Target, the flagellar assembly protein T C-terminal domain-containing protein from Lactobacillaceae (possibly one domain of it): MKAIKIVQIIDSSHVIINVGDNDGIKEGQMFRIIGKESKKVIDPDTKKELGSLQNIKAHIVAQTVYKGMTLCSSVPETTNITSMPAMFNRTTYPDLNVDPDEITGGIQSADKQIRIGDEVVEDLGQ

Starting binder, an 80-residue minibinder: DEEDELIRFAYAFYYAGNRSGFYRALRELERRYGVNSERLKQYFEYYYEMYRSGEISEKRLLKYFRNMIERLIERARRNQ

Predicted structure:
Amino acid sequence: MKAIKIVQIIDSSHVIINVGDNDGIKEGQMFRIIGKESKKVIDPDTKKELGSLQNIKAHIVAQTVYKGMTLCSSVPETTNITSMPAMFNRTTYPDLNVDPDEITGGIQSADKQIRIGDEVVEDLGQ
Amino acid sequence: DEEDELIRFAYAFYYAGNRSGFYRALRELERRYGVNSERLKQYFEYYYEMYRSGEISEKRLLKYFRNMIERLIERARRNQ
Repeated sequence: MKAIKIVQIIDSSHVIINVGDNDGIKEGQMFRIIGKESKKVIDPDTKKELGSLQNIKAHIVAQTVYKGMTLCSSVPETTNITSMPAMFNRTTYPDLNVDPDEITGGIQSADKQIRIGDEVVEDLGQ
Repeated sequence: DEEDELIRFAYAFYYAGNRSGFYRALRELERRYGVNSERLKQYFEYYYEMYRSGEISEKRLLKYFRNMIERLIERARRNQ
């Protein structure tokens, strides 16, 4: 699939991406808007760079699919499902016993502002 | 067909608050089509919240979920 990008921002909850029916996009398909990579991860023993974490700006869903473009809407966050039984709501992760001074962050610290030209990837649940 | 039937069961059980029925329908989709049931749960919950908030209709909820399942099936077959 070709590189997917934000090509227009309609309003605070709607954007257009440069793929559509010609590219096999269907209504309901999920995507992630990608921010800049986080800090590089370094092996403390070898000092070699192992990679970077990818920052996610937002999730969007294909709402109206045109031939060469798709109108996408924002996806509600988990707080809007508080009326559901707890088992249906979300996965939580138990805390690890860590030294707070060694926490580097990075997944949530990047610039979240969505801009024309931002890269978009399919959200297939990796 | 069987996929559409399982989708409607998943919706009906979720709507009624019957979590065991909901999970059973998703696990059957996983068994038959090779898609991850935990991911199906997450996608369904996103679509359901959009429906509950009034952003999409019930018909669109089911359409979105079906289209997403079919996309995941296609991806799984291609990777084999």

The site is a patch of strands and loops. On the binder's third helix, Tyr43, Tyr46 and Tyr47 gather around target Met30, and Met50 rests against target Val61 and Pro76. The fourth helix runs from target Glu27 to Glu122 and Leu124. All structures and effects on binding here are computed, not measured in an experiment. Each round edits the best design so far, which I'll call the template.

Round 1. With lysine in place of Tyr47, the complex shows impaired predicted binding. The tyrosine hydrogen-bonds to the backbone of target Gly28 and covers both that glycine and Met30. The variant can't be placed reliably, but a flexible, charged chain is presumably a poor substitute for a flat ring here.

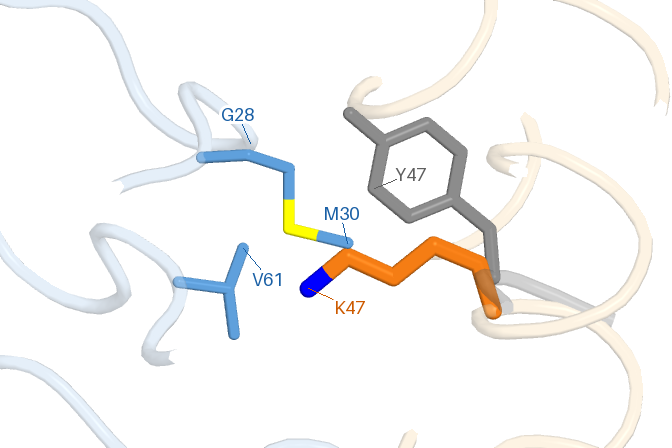
Lysine in place of Tyr47, overlaid on the template's pose near target Gly28, Met30 and Val61, with the old side chain gray, the new one orange and target residues blue. Dashes in these pictures mark polar contacts in a single prediction; the text follows the consensus of the predictions, so the two can differ.

Round 2. The outcome of leucine in place of both Tyr43 and Met50 is a predicted loss of binding, with an uncertain pose. Tyr43 touches target Met30 and hydrogen-bonds to the Asp123 backbone, which leucine's side chain cannot do. A branched leucine may also fit target Val61 and Pro76 less well than the pliable Met50. Either edit could be responsible.

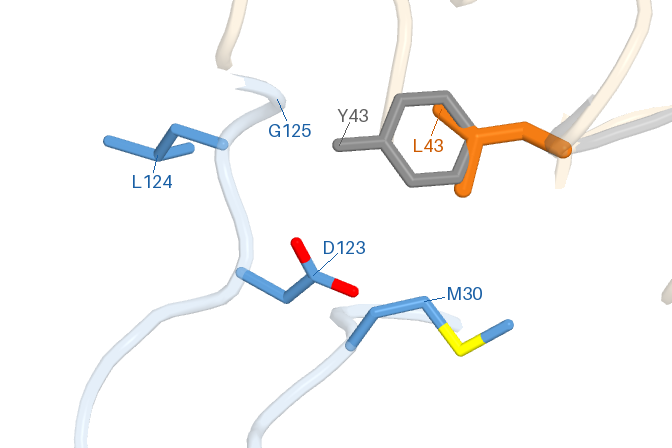
Leucine in place of Tyr43, overlaid on the template's pose beside target Met30 and Asp123.

Round 3. Lysine in place of Arg19 and valine in place of Leu72, applied together, yield a binder predicted to be looser. In the template, Arg19 lies against target Met87 and Leu72 against target Leu124. Both replacements are shorter and may lose reach, though there is no dependable pose to check.

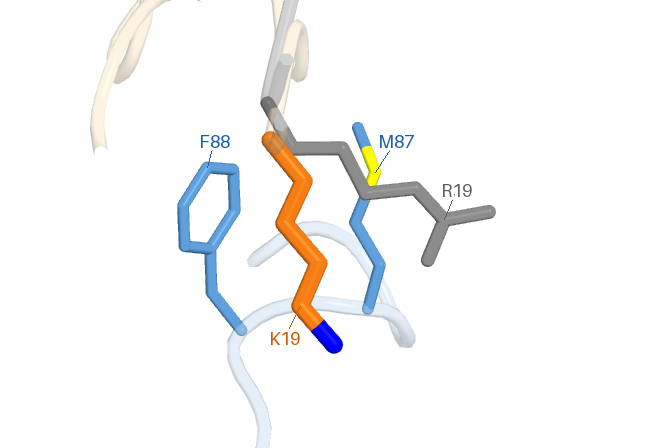
Lysine in place of Arg19, with target Met87 and Phe88.

Round 4. Here's my read on methionine in place of Tyr23 plus arginine in place of Lys41: probably no real difference in predicted affinity. Neither position keeps a lasting contact with the target, before or after, which fits the result. The template stays.

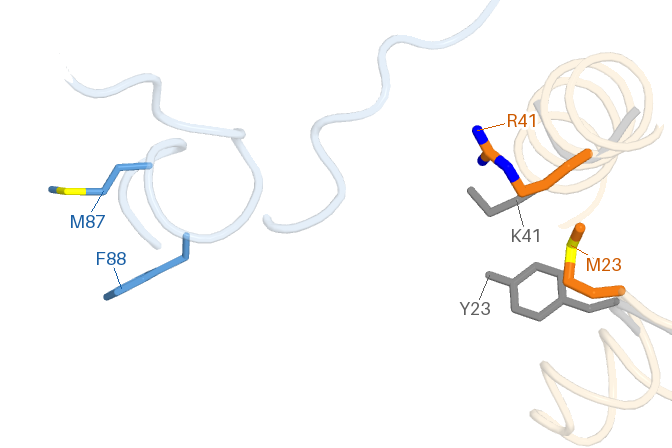
Arginine in place of Lys41 and methionine in place of Tyr23, with target Met87 and Phe88.

Round 5. With isoleucine in place of Tyr43 and methionine in place of Arg60, modelled binding is impaired and the pose is unresolved. The edits remove the hydroxyl that bonds to the backbone of target Asp123 and the charge that pairs with target Glu27. An aliphatic residue at 43 has now accompanied a loss twice, although never as the only edit.

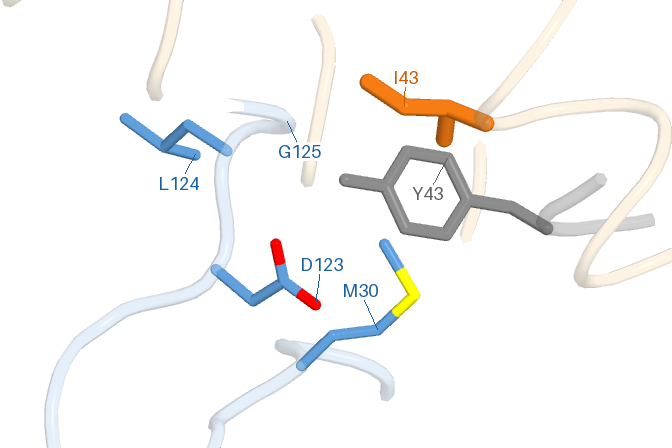
Isoleucine in place of Tyr43, near target Met30, Asp123 and Leu124.

Round 6. The outcome of leucine in place of Glu49 and phenylalanine in place of Glu55 is no real change in predicted binding. Glu49 sits against target Pro76 and Ile81, while Glu55, in a loop, only grazes Pro76. Greasier side chains might seem suited to those neighbors, but no benefit appears, and their placement is uncertain. Neither edit is kept.

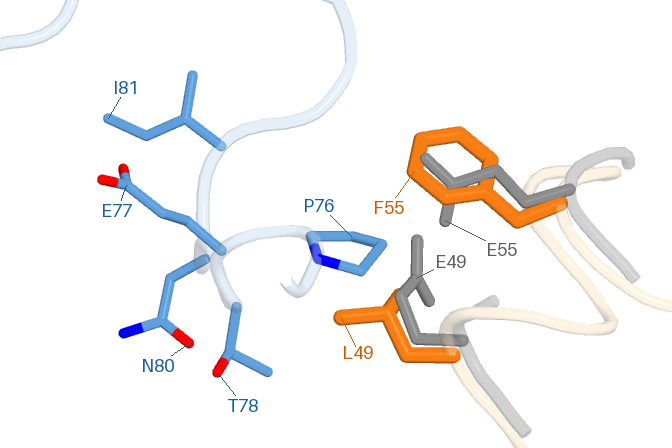
Leucine in place of Glu49 and phenylalanine in place of Glu55, by target Pro76 and Ile81.

Round 7. Threonine in place of Glu49 and alanine in place of Leu72 yield a looser binder by prediction, without a trustworthy pose. Alanine offers target Leu124 much less surface than leucine does, echoing the valine in round 3. However, threonine is a weak helix former and alters the side chain facing target Pro76, so it could contribute too.

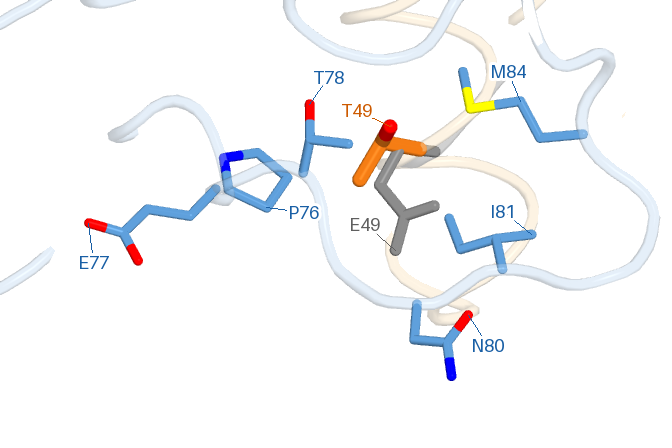
Threonine in place of Glu49, near target Pro76 and Ile81.

Round 8. My read on tyrosine in place of Arg75: probably a large gain in predicted affinity. Both side chains lie against target Leu124, but a broad ring plausibly covers a leucine better than a mobile, charged chain does. Elsewhere, binder Tyr43 picks up packing with target Asp123, and binder Met68 with target Gln29, so the interface may settle more snugly overall. This becomes the template.

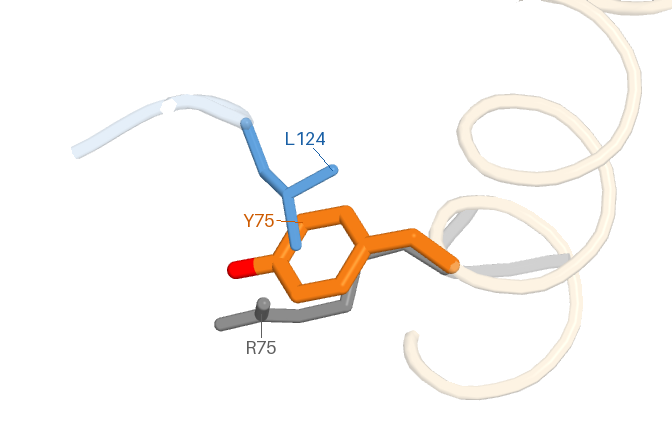
Tyrosine in place of Arg75, next to target Leu124.

Round 9. With valine in place of Arg39 and alanine in place of Glu49, predicted binding is sharply impaired. Valine still touches target Gly125 but gives up the salt bridge to Asp123, and alanine only brushes target Pro76 and Ile81. Other changes look helpful: a positive charge near target Arg32 is gone, and binder Tyr43 gains hydrogen bonds to target Asp123 and the Leu124 backbone. They evidently don't compensate. I suspect the lost salt bridge, though the pair doesn't isolate it.

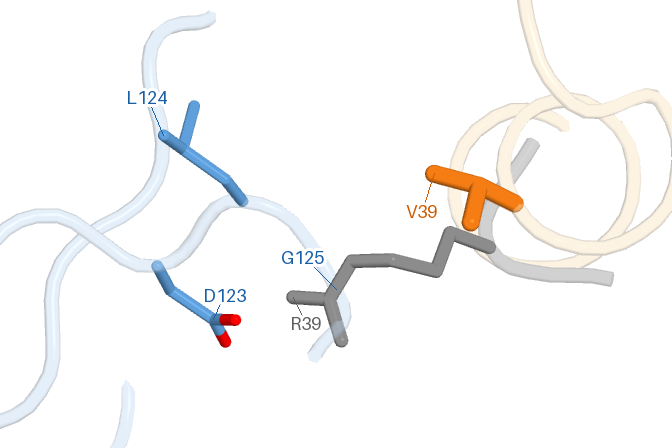
Valine in place of Arg39, by target Asp123, Leu124 and Gly125.

Round 10. The outcome of lysine in place of Arg60 and alanine in place of Met68 is essentially unchanged computed binding. Lysine preserves the salt bridge to target Glu27, while alanine loses touch with target Gln29. Binder Glu55 gains a hydrogen bond to target Gln63 and Tyr75 reaches target Gly125, but Tyr43 and Tyr47 lose packing with target Asp123 and Met30, respectively. The changes may simply cancel, and the template stays.

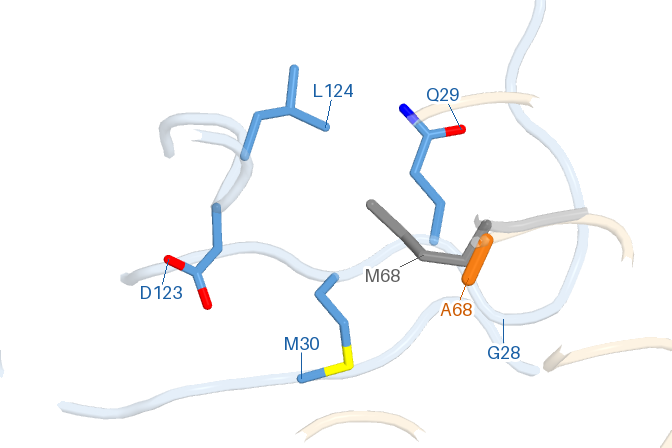
Alanine in place of Met68, near target Gln29 and Met30.

Round 11. Tryptophan in place of Tyr64 and glutamine in place of Met68 yield a binder predicted to be tighter. Tryptophan keeps the tyrosine's contacts with target Glu27, Gly28 and Val61, extends to Gln63 and adds a hydrogen bond to Glu27. Glutamine trades packing with target Gln29 for Met30, and hydrogen-bonds to the backbones of Met30 and Asp123, a natural job for an amide. Binder Tyr43 also gains a bond to target Asp123. Either edit could be helping, and both enter the template.

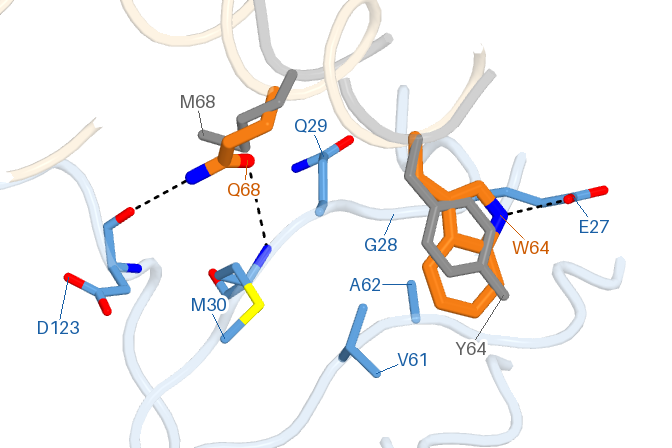
Tryptophan in place of Tyr64 and glutamine in place of Met68, among target Glu27, Gly28, Met30, Val61 and Asp123.

Round 12. My read on lysine in place of Glu45 with glycine in place of Tyr47: probably a large loss in predicted affinity. No convincing pose emerges. Glu45 only skims target Thr78, so Tyr47 is the likelier cause. Glycine removes its bond to the target Gly28 backbone and its cover over Met30, and tends to destabilize a helix as well.

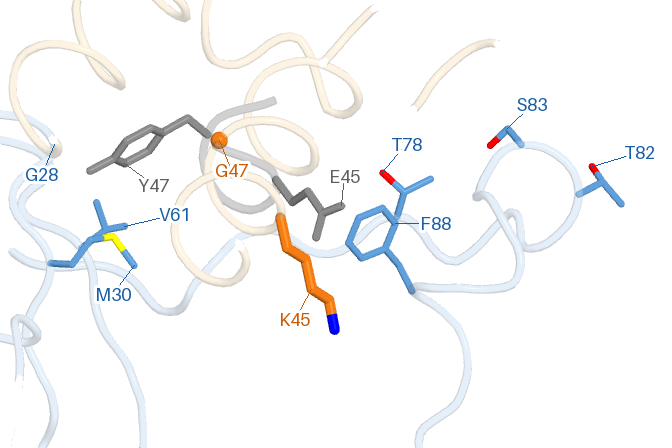
Glycine in place of Tyr47 and lysine in place of Glu45, with target Gly28, Met30 and Thr78.

Round 13. With arginine in place of Tyr46, the complex shows greatly impaired predicted binding. The tyrosine spans target Met30, His59, Val75 and Thr78. Arginine keeps the first two and forms a salt bridge with target Asp123, but the binder moves. Its Tyr43 loses packing and a hydrogen bond with Asp123, and its Gln68 loses the bond to the target Met30 backbone. The new ion pair appears to cost more than it brings.

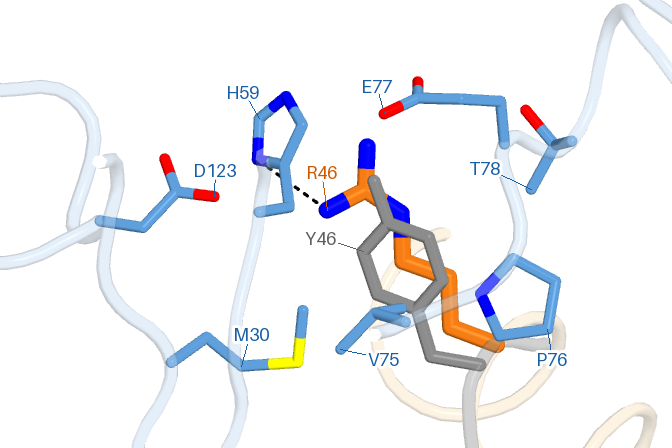
Arginine in place of Tyr46, with target Met30, His59, Val75 and Asp123.

Round 14. The outcome of arginine in place of Glu49 and tyrosine in place of Gln68 is a large predicted loss, with the docking left in doubt. Position 49 reverses its charge beside target Pro76. At 68, a bulky ring replaces the amide that bonds to the backbones of target Met30 and Asp123. Crowding there is plausible, but the two effects can't be separated.

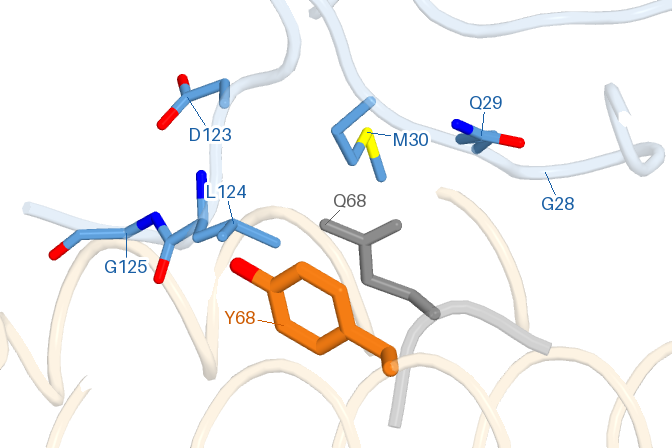
Tyrosine in place of Gln68, near target Gln29, Met30 and Asp123.

Round 15. Glutamate in place of Arg78 yields a binder predicted to be equivalent to the template. Neither side chain engages the target consistently, which likely explains why even a charge reversal passes unnoticed. The edit isn't kept.

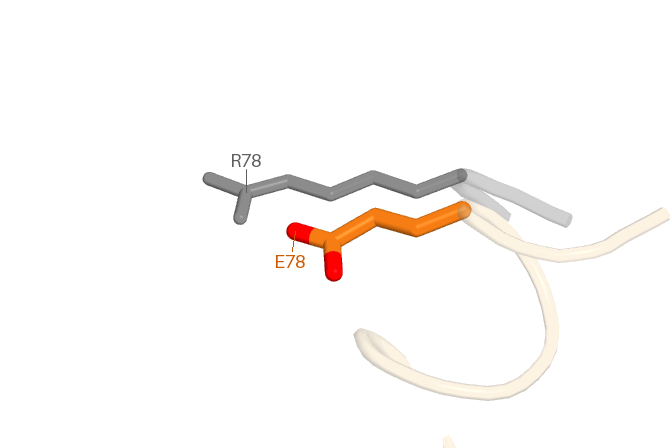
Glutamate in place of Arg78, with no target residue close enough to draw.

Round 16. My read on methionine in place of Arg39 with arginine in place of Tyr47: probably much lower predicted affinity, and the pose is unclear. In this template Arg39 just rests against target Gly125, while Tyr47 still bonds to the target Gly28 backbone and covers Met30. Every replacement of Tyr47 so far has accompanied a loss, but so has each replacement of Arg39, so both remain suspects.

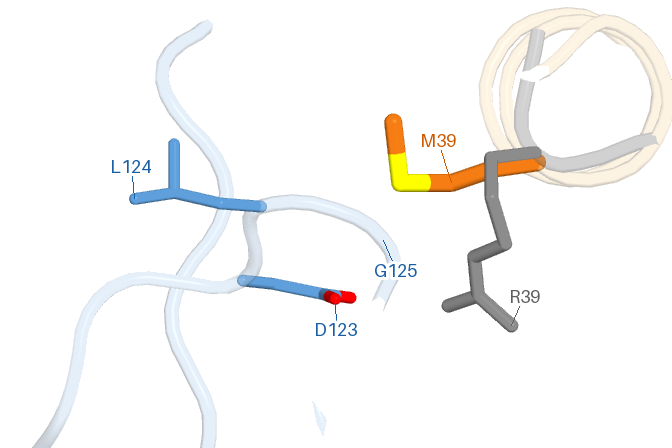
Methionine in place of Arg39, overlaid on the template's pose by target Asp123, Leu124 and Gly125.

Round 17. With alanine in place of Glu49 and methionine in place of Leu72, modelled binding improves. The partners stay the same, target Pro76 for position 49 and target Leu124 for 72, so the contacts don't explain the gain. Alanine may steady the helix, or methionine may mold better around the leucine. Both are carried forward. Alanine at 49 also featured in round 9, which adds to my suspicion of the Arg39 edit there.

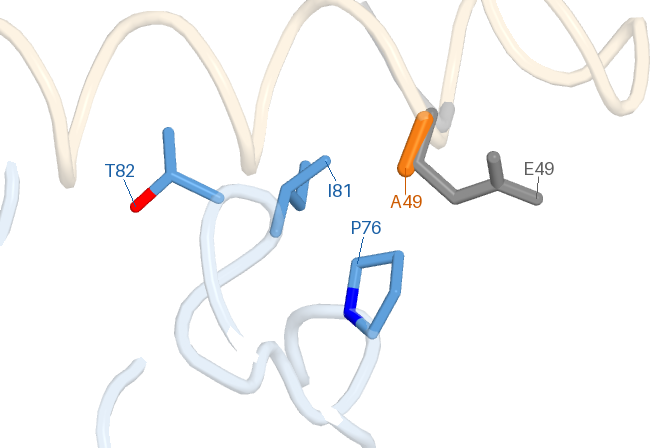
Alanine in place of Glu49, near target Pro76 and Ile81.

Round 18. The outcome of glutamate in place of Arg19 and arginine in place of Tyr46 is a predicted loss of binding. Position 19 holds no stable target contact here with either residue. Arg46 again pairs with target Asp123 and gives up Val75. Binder Tyr43 loses hydrogen bonds to target Asp123 and the Gly125 backbone, and binder Arg39 comes away from Gly125. The resemblance to round 13 points to Arg46.

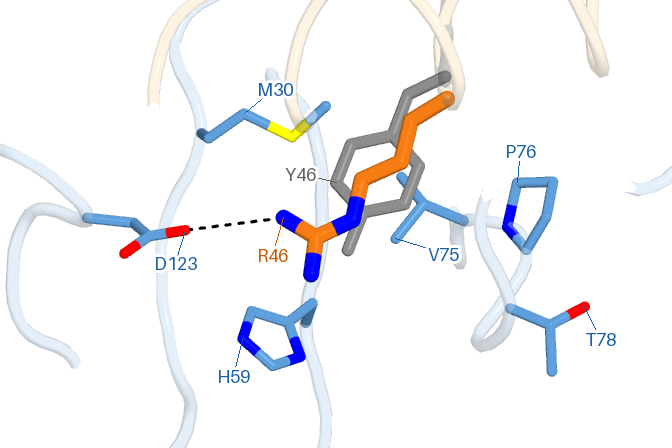
Arginine in place of Tyr46, with target Met30, His59, Val75 and Asp123 around it.

The best design overall is the round 17 template, with Ala49, Trp64, Gln68, Met72 and Tyr75. It is predicted to bind far better than the start, and its modelled interface is confident.

Final sequence: DEEDELIRFAYAFYYAGNRSGFYRALRELERRYGVNSERLKQYFEYYYAMYRSGEISEKRLLKWFRNQIERMIEYARRNQ

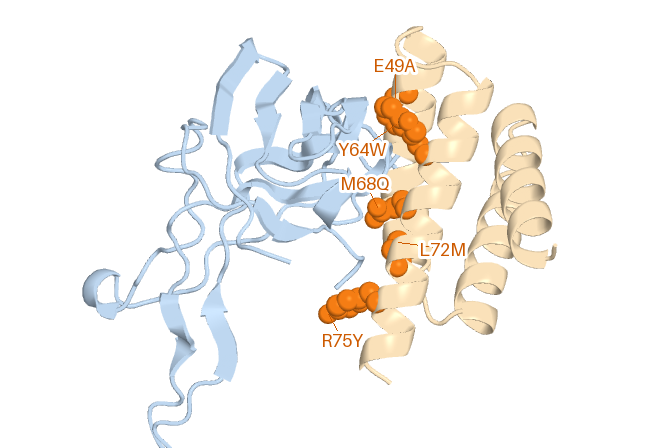
The whole final complex, with the target pale blue, the binder pale orange and the side chains that differ from the start as orange spheres.

So what does this target want? The predictions favor tyrosines at binder positions 43, 46 and 47 around target Met30, with Tyr43 hydrogen-bonding to target Asp123 and the Gly125 backbone, and Tyr47 to the Gly28 backbone. Single edits support 46 and 47, while the case for 43 rests on pairs, as does the case for keeping Arg39 and Met50.

On the fourth helix, they favor substantial hydrophobic surface against target Leu124: a ring at 75, the one gain traced to a single edit, and methionine or leucine at 72. Trp64 over target Gly28 and Val61 and a backbone-bonding Gln68 are favored as a pair. The best model also keeps positive charges at 60 and 63 for target Glu27 and at 71 for Glu122, although 63 and 71 are never varied. Alanine suffices at 49, beside target Pro76.

The predictions argue against swapping the central tyrosines for charged or smaller residues, even for a new salt bridge, and more tentatively against shrinking 72 or putting a ring at 68. The edits tried at 23, 41 and 78, which make no lasting contact with the target, leave predicted binding about where it was.